# Reading the interface between a minibinder and HxlR

The starting design is an 89-residue minibinder that rests two of its helices against HxlR, a bacterial helix-turn-helix transcriptional activator. All structures and outcomes here are computed predictions, with no experimental check behind them.

Target sequence: MSGKLPECGVARFLVLLEGPWATLVVRELLHGTLRFSQLREALPGISPHTLTSRLRRFEAFGIVTRAVYAEVPPRVEYTLTPVGERLRPVLEAMAVWASSVPQLAPASAI

Starting binder: MSIERQKQMLEALRAVLDRRIKAGAFGDDEDADDDHEIGYMAVSDLIRKIEEGKTPDEVIDRDFALAAAFMRKVLGEDFEEIARRYMNQ

The predicted pose of the binder on its target:
């Protein structure tokens, strides 16, 4: 496999953040350190395997860190790195844009 | 139990966890799904600490006991079979 990164910056972004769950996991972690189980609860419908797979990829790219504490049950926590925190304005821009599309905007009244 | 034998037992436990996670046969029990993923991460983390060789033996012993206690709950009879191979010598 050539493994070359795409030339387009948006395409490079999608190498890491494509799919239905990736940006939503980051969105939750922007609120602070969360346990694995708290992420599962915050993202209804995500399977444990999918969540683990996303978090491992984020760790490999340096946008989250994982901490394991030896307890029963073990406590596994995830925290955004400074690089990961820089996704905040990106997600905010996504939300602002979505609100400007009438059919995607939250229902206000009427 | 020696550190090397602890590592071998952890590797066996991880292999069982990997097979169960890949098989995906947890039915409607989402807590069991979570426990298997959490167990896999905890077992893997301890194996890494042993391999790095920078963690004091008494900390490895403590962490092993905690991981084993959790894995007994998660894996049931599969744990007991593995424990018989590694802990009864």
């Amino acid at each position: 496999m050539s493994g070359k990164l795409p030339e387009c910056g948006v395409a490079r972004f999608l190498v890491l953040l494509e799919g239905p769950w990736a940006t939503l996991v980051v969105r939750e972690l922007l609120h602070g350190t969360l346990r694995f189980s708290q992420l599962r609860e915050a993202l209804p419908g995500i399977s444990p395997h999918t969540l683990t797979s996303r978090l491992r990829r984020f760790e490999a790219f340096g946008i989250v860190t994982r901490a394991v504490y030896a307890e029963v049950p073990p406590r596994v926590e995830y925290t955004l790195t400074p690089v990961g925190e820089r996704l905040r304005p990106v997600l905010e821009a996504m939300a602002v844009w979505a609100s400007s599309v009438p059919q995607l905007a939250p229902a206000s009244a009427i | 139990m020696s550190i090397e034998r602890q590592k071998q037992m952890l590797e066996a436990l991880r292999a069982v966890l990997d097979r169960r996670i890949k098989a995906g046969a947890f039915g409607d029990d989402e807590d069991a799904d979570d426990d298997h993923e959490i167990g896999y991460m905890a077992v893997s983390d301890l194996i890494r600490k042993i391999e790095e060789g920078k963690t004091p033996d008494e900390v490895i012993d403590r962490d092993f006991a905690l991981a084993a206690a959790f894995m007994r709950k998660v894996l049931g009879e599969d744990f007991e079979e593995i424990a018989r191979r590694y802990m009864n010598q």

On binder helix 2, E30 and D34 form salt bridges with target R40, while D33 and E37 lie against target P48. Further along, I38, M41, A42 and D45 cover a patch made of target F36, V68, P74 and V76. Helix 3 sets D63, L66 and F70 on the target loop from A70 to P74.

Each design is made from, and compared with, the best one so far, called the template. Residues belong to the binder unless marked as the target's.

## The helical face and its surroundings

The M41R form of the binder is predicted to grip the target far less tightly. M41 rests on target F36 and V76, and with arginine no reliable bound arrangement emerges. A charge probably sits poorly against these nonpolar side chains.

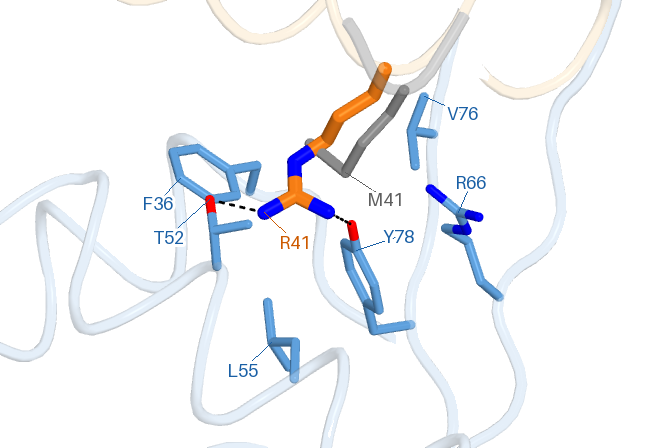
M41R near target F36, R66 and V76, with the old side chain gray, the new one orange and target residues blue. In every panel, a dashed line is a polar contact in that particular model; a bond that most other predictions lack is treated as absent in the text.

Bottom line on R48K/F70E: much poorer predicted binding. R48 has no lasting target contact, whereas F70 covers target V72, P73 and P74. The variant cannot be placed with confidence, and losing the aromatic ring is the likelier cause, though neither mutation is tested alone.

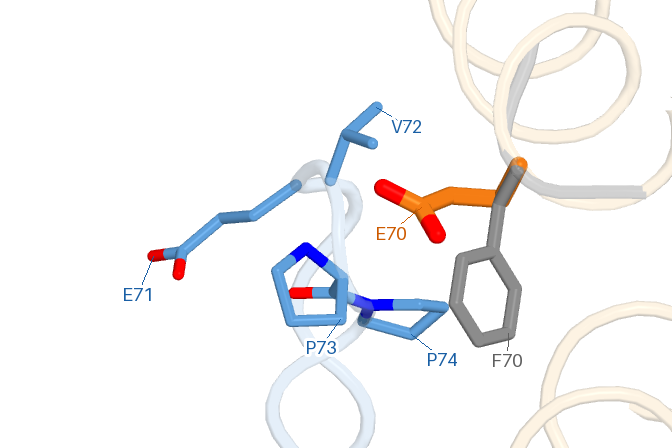
F70E overlaid on the earlier pose, beside target V72, P73 and P74.

Judged against the template, I38E confers greatly diminished binding in the prediction. Isoleucine nestles against target F36 and P74, neither of which can offset a glutamate's charge. That may be why the docking becomes uncertain.

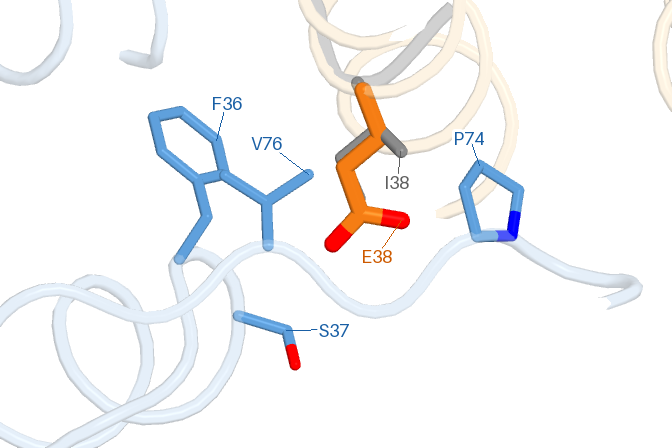
I38E beside target F36, P74 and V76.

Modelling I21P against the target places it far below the template. I21 only grazes target H49, so lost contact hardly explains the absence of a convincing complex. Proline lacks a backbone hydrogen-bond donor and may disrupt helix 1, where this residue sits.

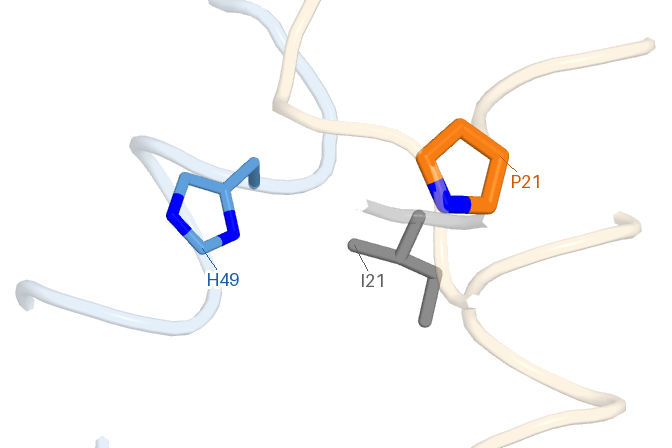
I21P overlaid on the earlier pose, near target H49.

Predicted binding strength for E37R/D45N is far lower than for the template. E37 touches target F36, P48 and H49 and hydrogen-bonds to target T52, while D45 meets target V68. The variant has no dependable placement, and either mutation could be responsible.

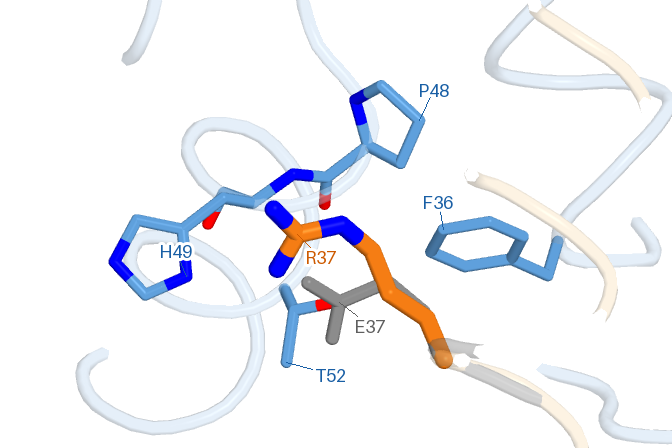
E37R overlaid on the earlier pose, among target F36, P48, H49 and T52.

## Helix 2, from target P48 to the strands

The D33E form is predicted to hold the target more tightly, and it becomes the template. Both acids lie against target P48, but other contacts shift: E37 trades packing against target F36 for packing against target T52, and M41 reaches target R66. The extra methylene may let helix 2 settle differently.

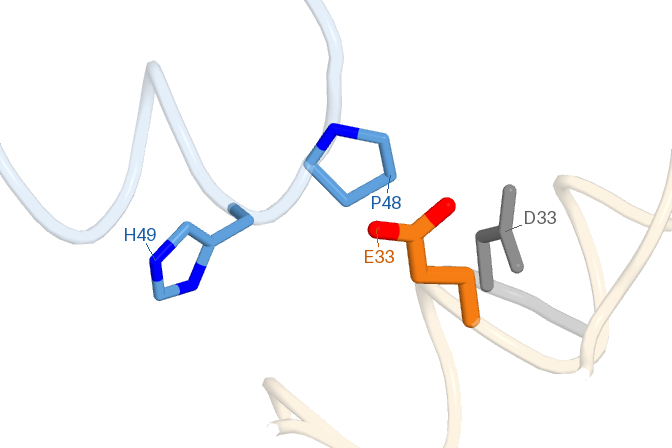
D33E beside target P48 and H49.

For I38V/M41D, the bottom line is much poorer computed binding. V38 keeps target P74 but loses target F36, and D41 exchanges methionine's packing for salt bridges with target R56 and R66. D34 gains contact with target F36, while E37 loses its hydrogen bond to target T52. New salt bridges apparently cannot repay the combined losses.

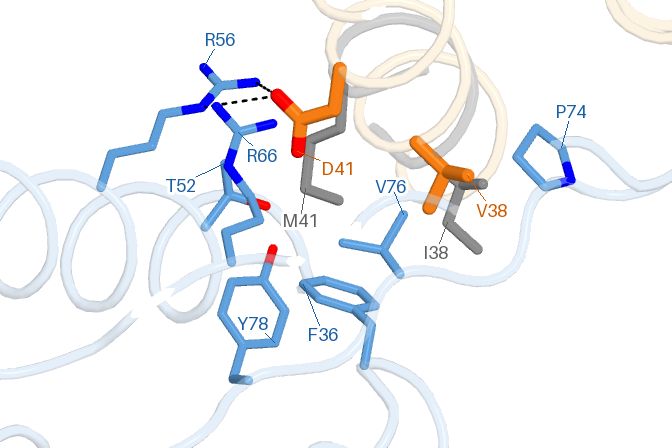
I38V/M41D with target F36, R56, R66, P74 and V76.

## The target's loop and flanking strands

Compared with the template, L66W is expected to bind far more weakly. Leucine fits against target A70 and V72, and tryptophan leaves the binding mode unresolved. Both are hydrophobic, so the broad ring's size or shape is the likely problem.

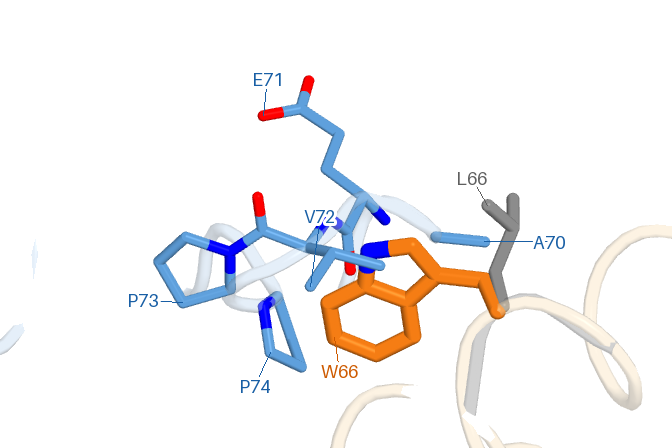
L66W overlaid on the earlier pose, beside target A70, E71 and V72.

The prediction for M41W puts it far below the template. Tryptophan leans on target R56 and R66 but gives up target F36 and V76, and E37 loses a hydrogen bond to target H49. A rigid ring seems unable to follow flexible methionine into the nonpolar patch.

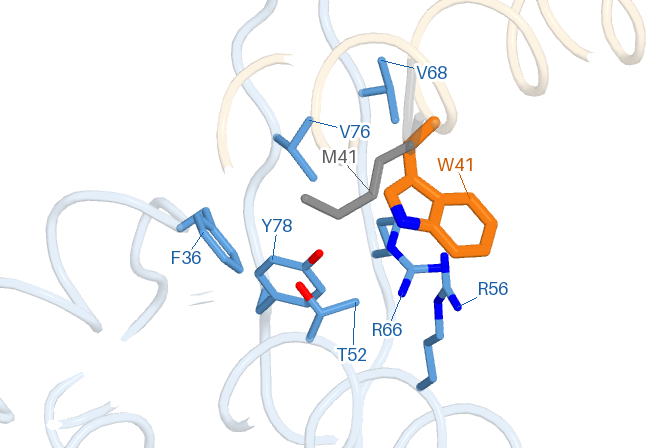
M41W among target F36, R56, R66 and V76.

## The middle of helix 2

Modelled binding for E37D/Y40F is much weaker than the template's. E37 hydrogen-bonds to target H49 and T52, while Y40 merely brushes target R56. Shorter aspartate may fail to reach those partners, but with paired mutations and no trustworthy complex, this remains a guess.

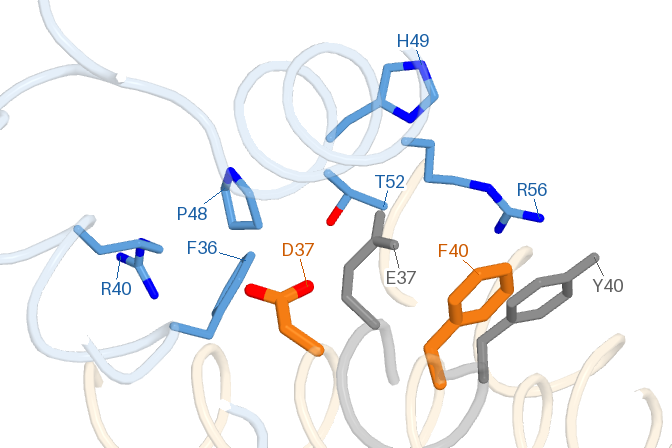
E37D/Y40F with target P48, H49, T52 and R56.

The E33R/E37Y form has a far looser predicted grip. R33 still meets target P48, and Y37 lies against target P48, H49 and T52 without glutamate's hydrogen bonds. The charge reversal at 33, the bulk at 37 or both could be at fault.

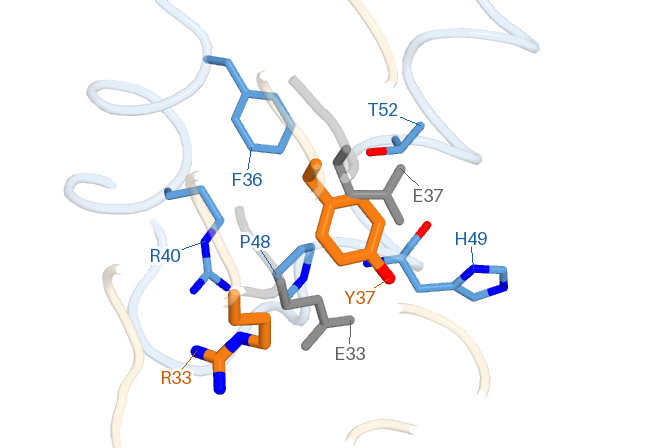
E33R/E37Y around target P48, H49 and T52.

The verdict on M41Y/D63E is much poorer predicted binding. The mutations alter the side chains facing target F36, R66 and V76 and target A70, respectively, and no clear docking results. Trouble with a ring at 41 would echo M41W, although D63E may contribute.

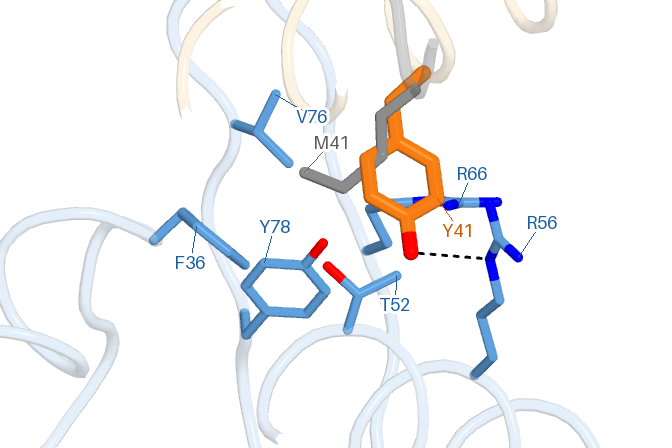
M41Y beside target F36, R66 and V76.

Judged against the template, D28G/E37I confers improved binding in the model, and both mutations are carried forward. Loop position 28 makes no stable target contact before or after. I37 gives up glutamate's hydrogen bonds and rests on target F36 and P48, while E30 also gains contact with that proline. A compact nonpolar side chain plausibly suits these rings, but the glycine's share cannot be separated.

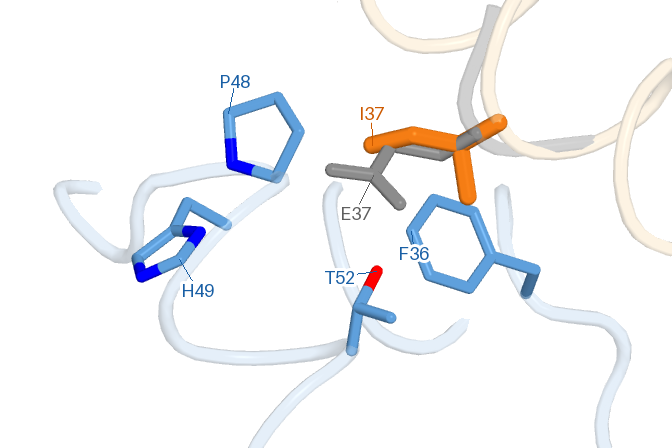
E37I among target F36, P48, H49 and T52.

## Around target R40

Modelling places D34T above the template, which it now replaces. Threonine stays against target F36 and R40, leaves target P48, and swaps the salt bridge to target R40 for a hydrogen bond. D31 now pairs with that arginine, while E30 loses packing against it but keeps its salt bridge. A neutral side chain may fit better here, leaving nearby acids to balance the charge.

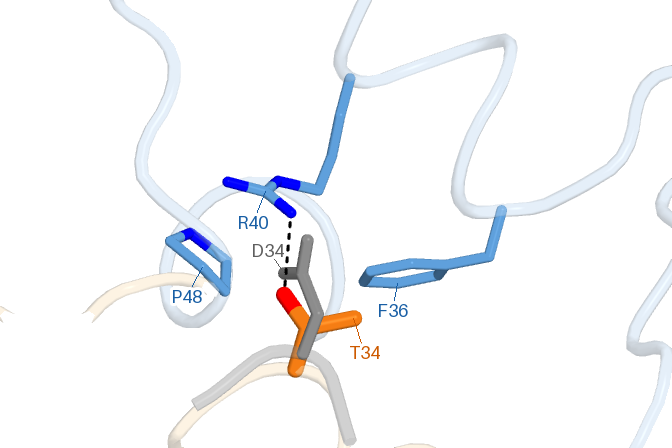
D34T beside target F36, R40 and P48.

Predicted binding strength for D31V/I37L seems about level with the template, which is retained. V31 drops the salt bridge to target R40, and L37 keeps target P48 and T52 but loses target F36. New packing of E30 against target R40 and of I38 against target V76 may compensate.

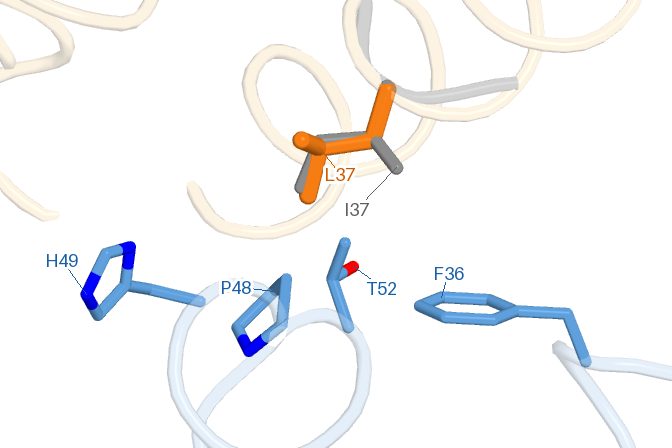
I37L with target F36, P48 and T52.

## Where both helices meet the target loop

The L66M form is expected to grip about as tightly as the template, so leucine stays. Methionine preserves the contacts with target A70 and V72 and adds target E71. It appears to do the same job, and the additional contact brings no clear gain.

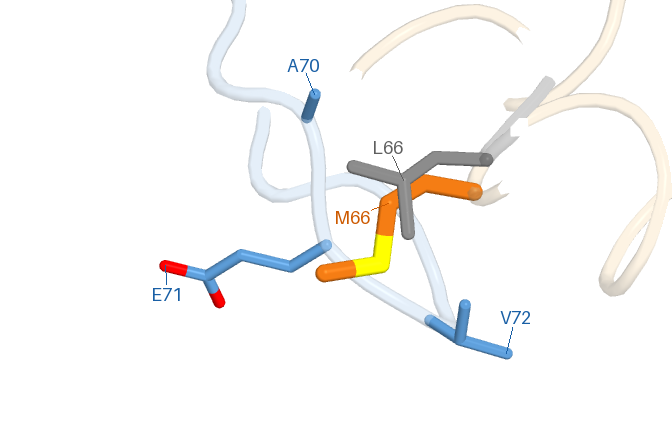
L66M beside target A70, E71 and V72.

Bottom line on E30Q/L66D: far poorer modelled binding. The binder adopts a different pose, with Q30 leaving target R40 and P48 for a backbone hydrogen bond to target R66, and D66 landing on target S47. Removing a salt bridge while charging a hydrophobic contact may undermine the original arrangement.

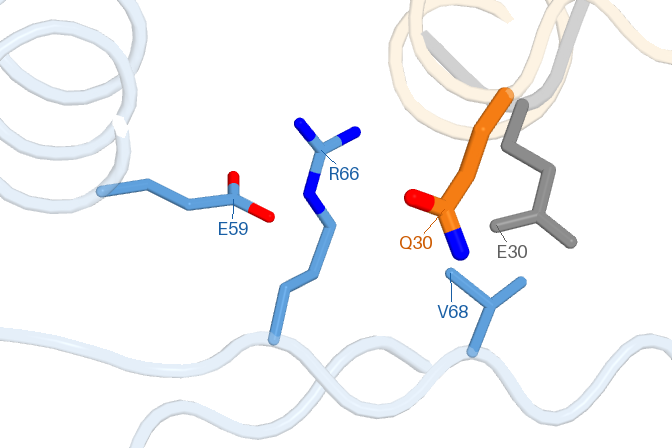
E30Q near target E59, R66 and V68, with the old binder overlaid on the new pose.

Relative to the template, A42R sharply diminishes predicted binding. Alanine's methyl group sits against target P74, and the arginine variant finds no well-defined position. There is probably too little room for a long, charged side chain.

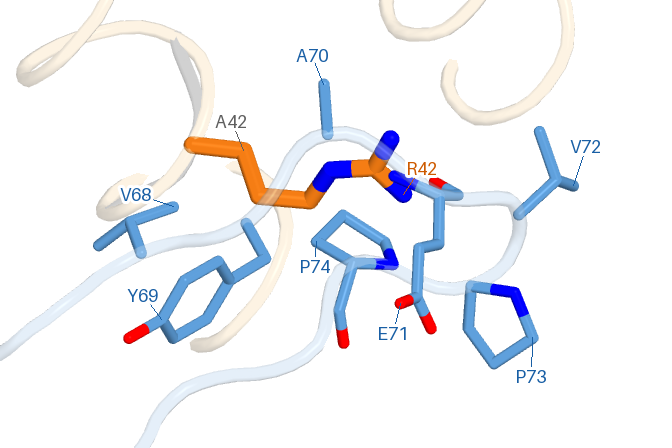
A42R overlaid on the earlier pose, near target V68, A70 and P74.

The calculation ranks I38W far below the template. Tryptophan retains target F36 and P74 and adds target P73, while D31 loses its salt bridge to target R40. These contacts do not readily explain so large a drop, though the ring may strain the fit.

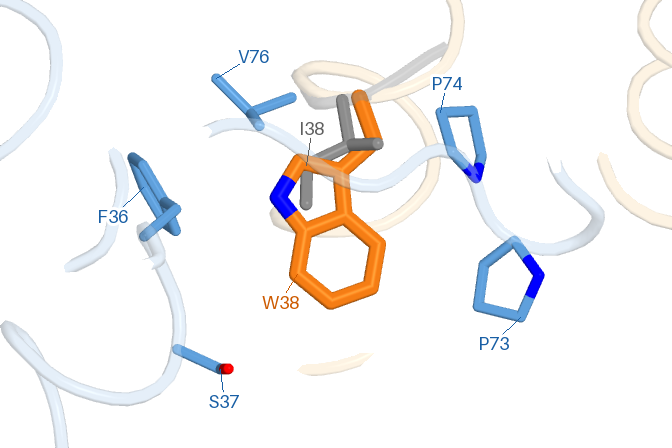
I38W beside target F36, P73 and P74.

## The whole interface

The best design carries D28G/D33E/D34T/E37I. It is predicted to bind far better than the start, with a confidently modelled interface.

Final binder: MSIERQKQMLEALRAVLDRRIKAGAFGGDEDAETDHIIGYMAVSDLIRKIEEGKTPDEVIDRDFALAAAFMRKVLGEDFEEIARRYMNQ

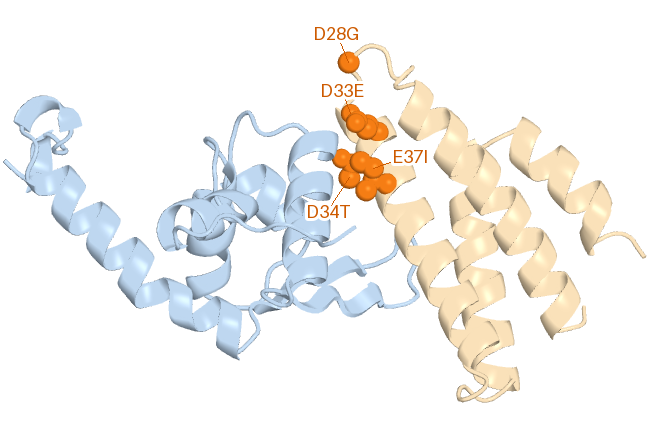
The final complex, with the target pale blue, the binder pale orange and side chains that differ from the start as orange spheres.

The predictions favor a closely fitted nonpolar center on helix 2: I38 against target F36 and P74, flexible M41 reaching target F36 and V76, and small A42 beside target P74. Isoleucine or leucine appears to suit position 37, although each is seen only alongside another mutation. On helix 3, they favor leucine or methionine at 66, and probably keeping F70, to cover the target loop.

At the polar edge, the preferred arrangement has glutamate at 33 against target P48 and threonine at 34 against target R40, with a nearby acid to pair with that arginine. The predictions argue against charges at 38, 41 and 42, probably also at 66 and 70, and against proline at 21. They also disfavor tryptophan at 38, 41 and 66, where matching the target's shape seems to matter more than adding hydrophobic bulk.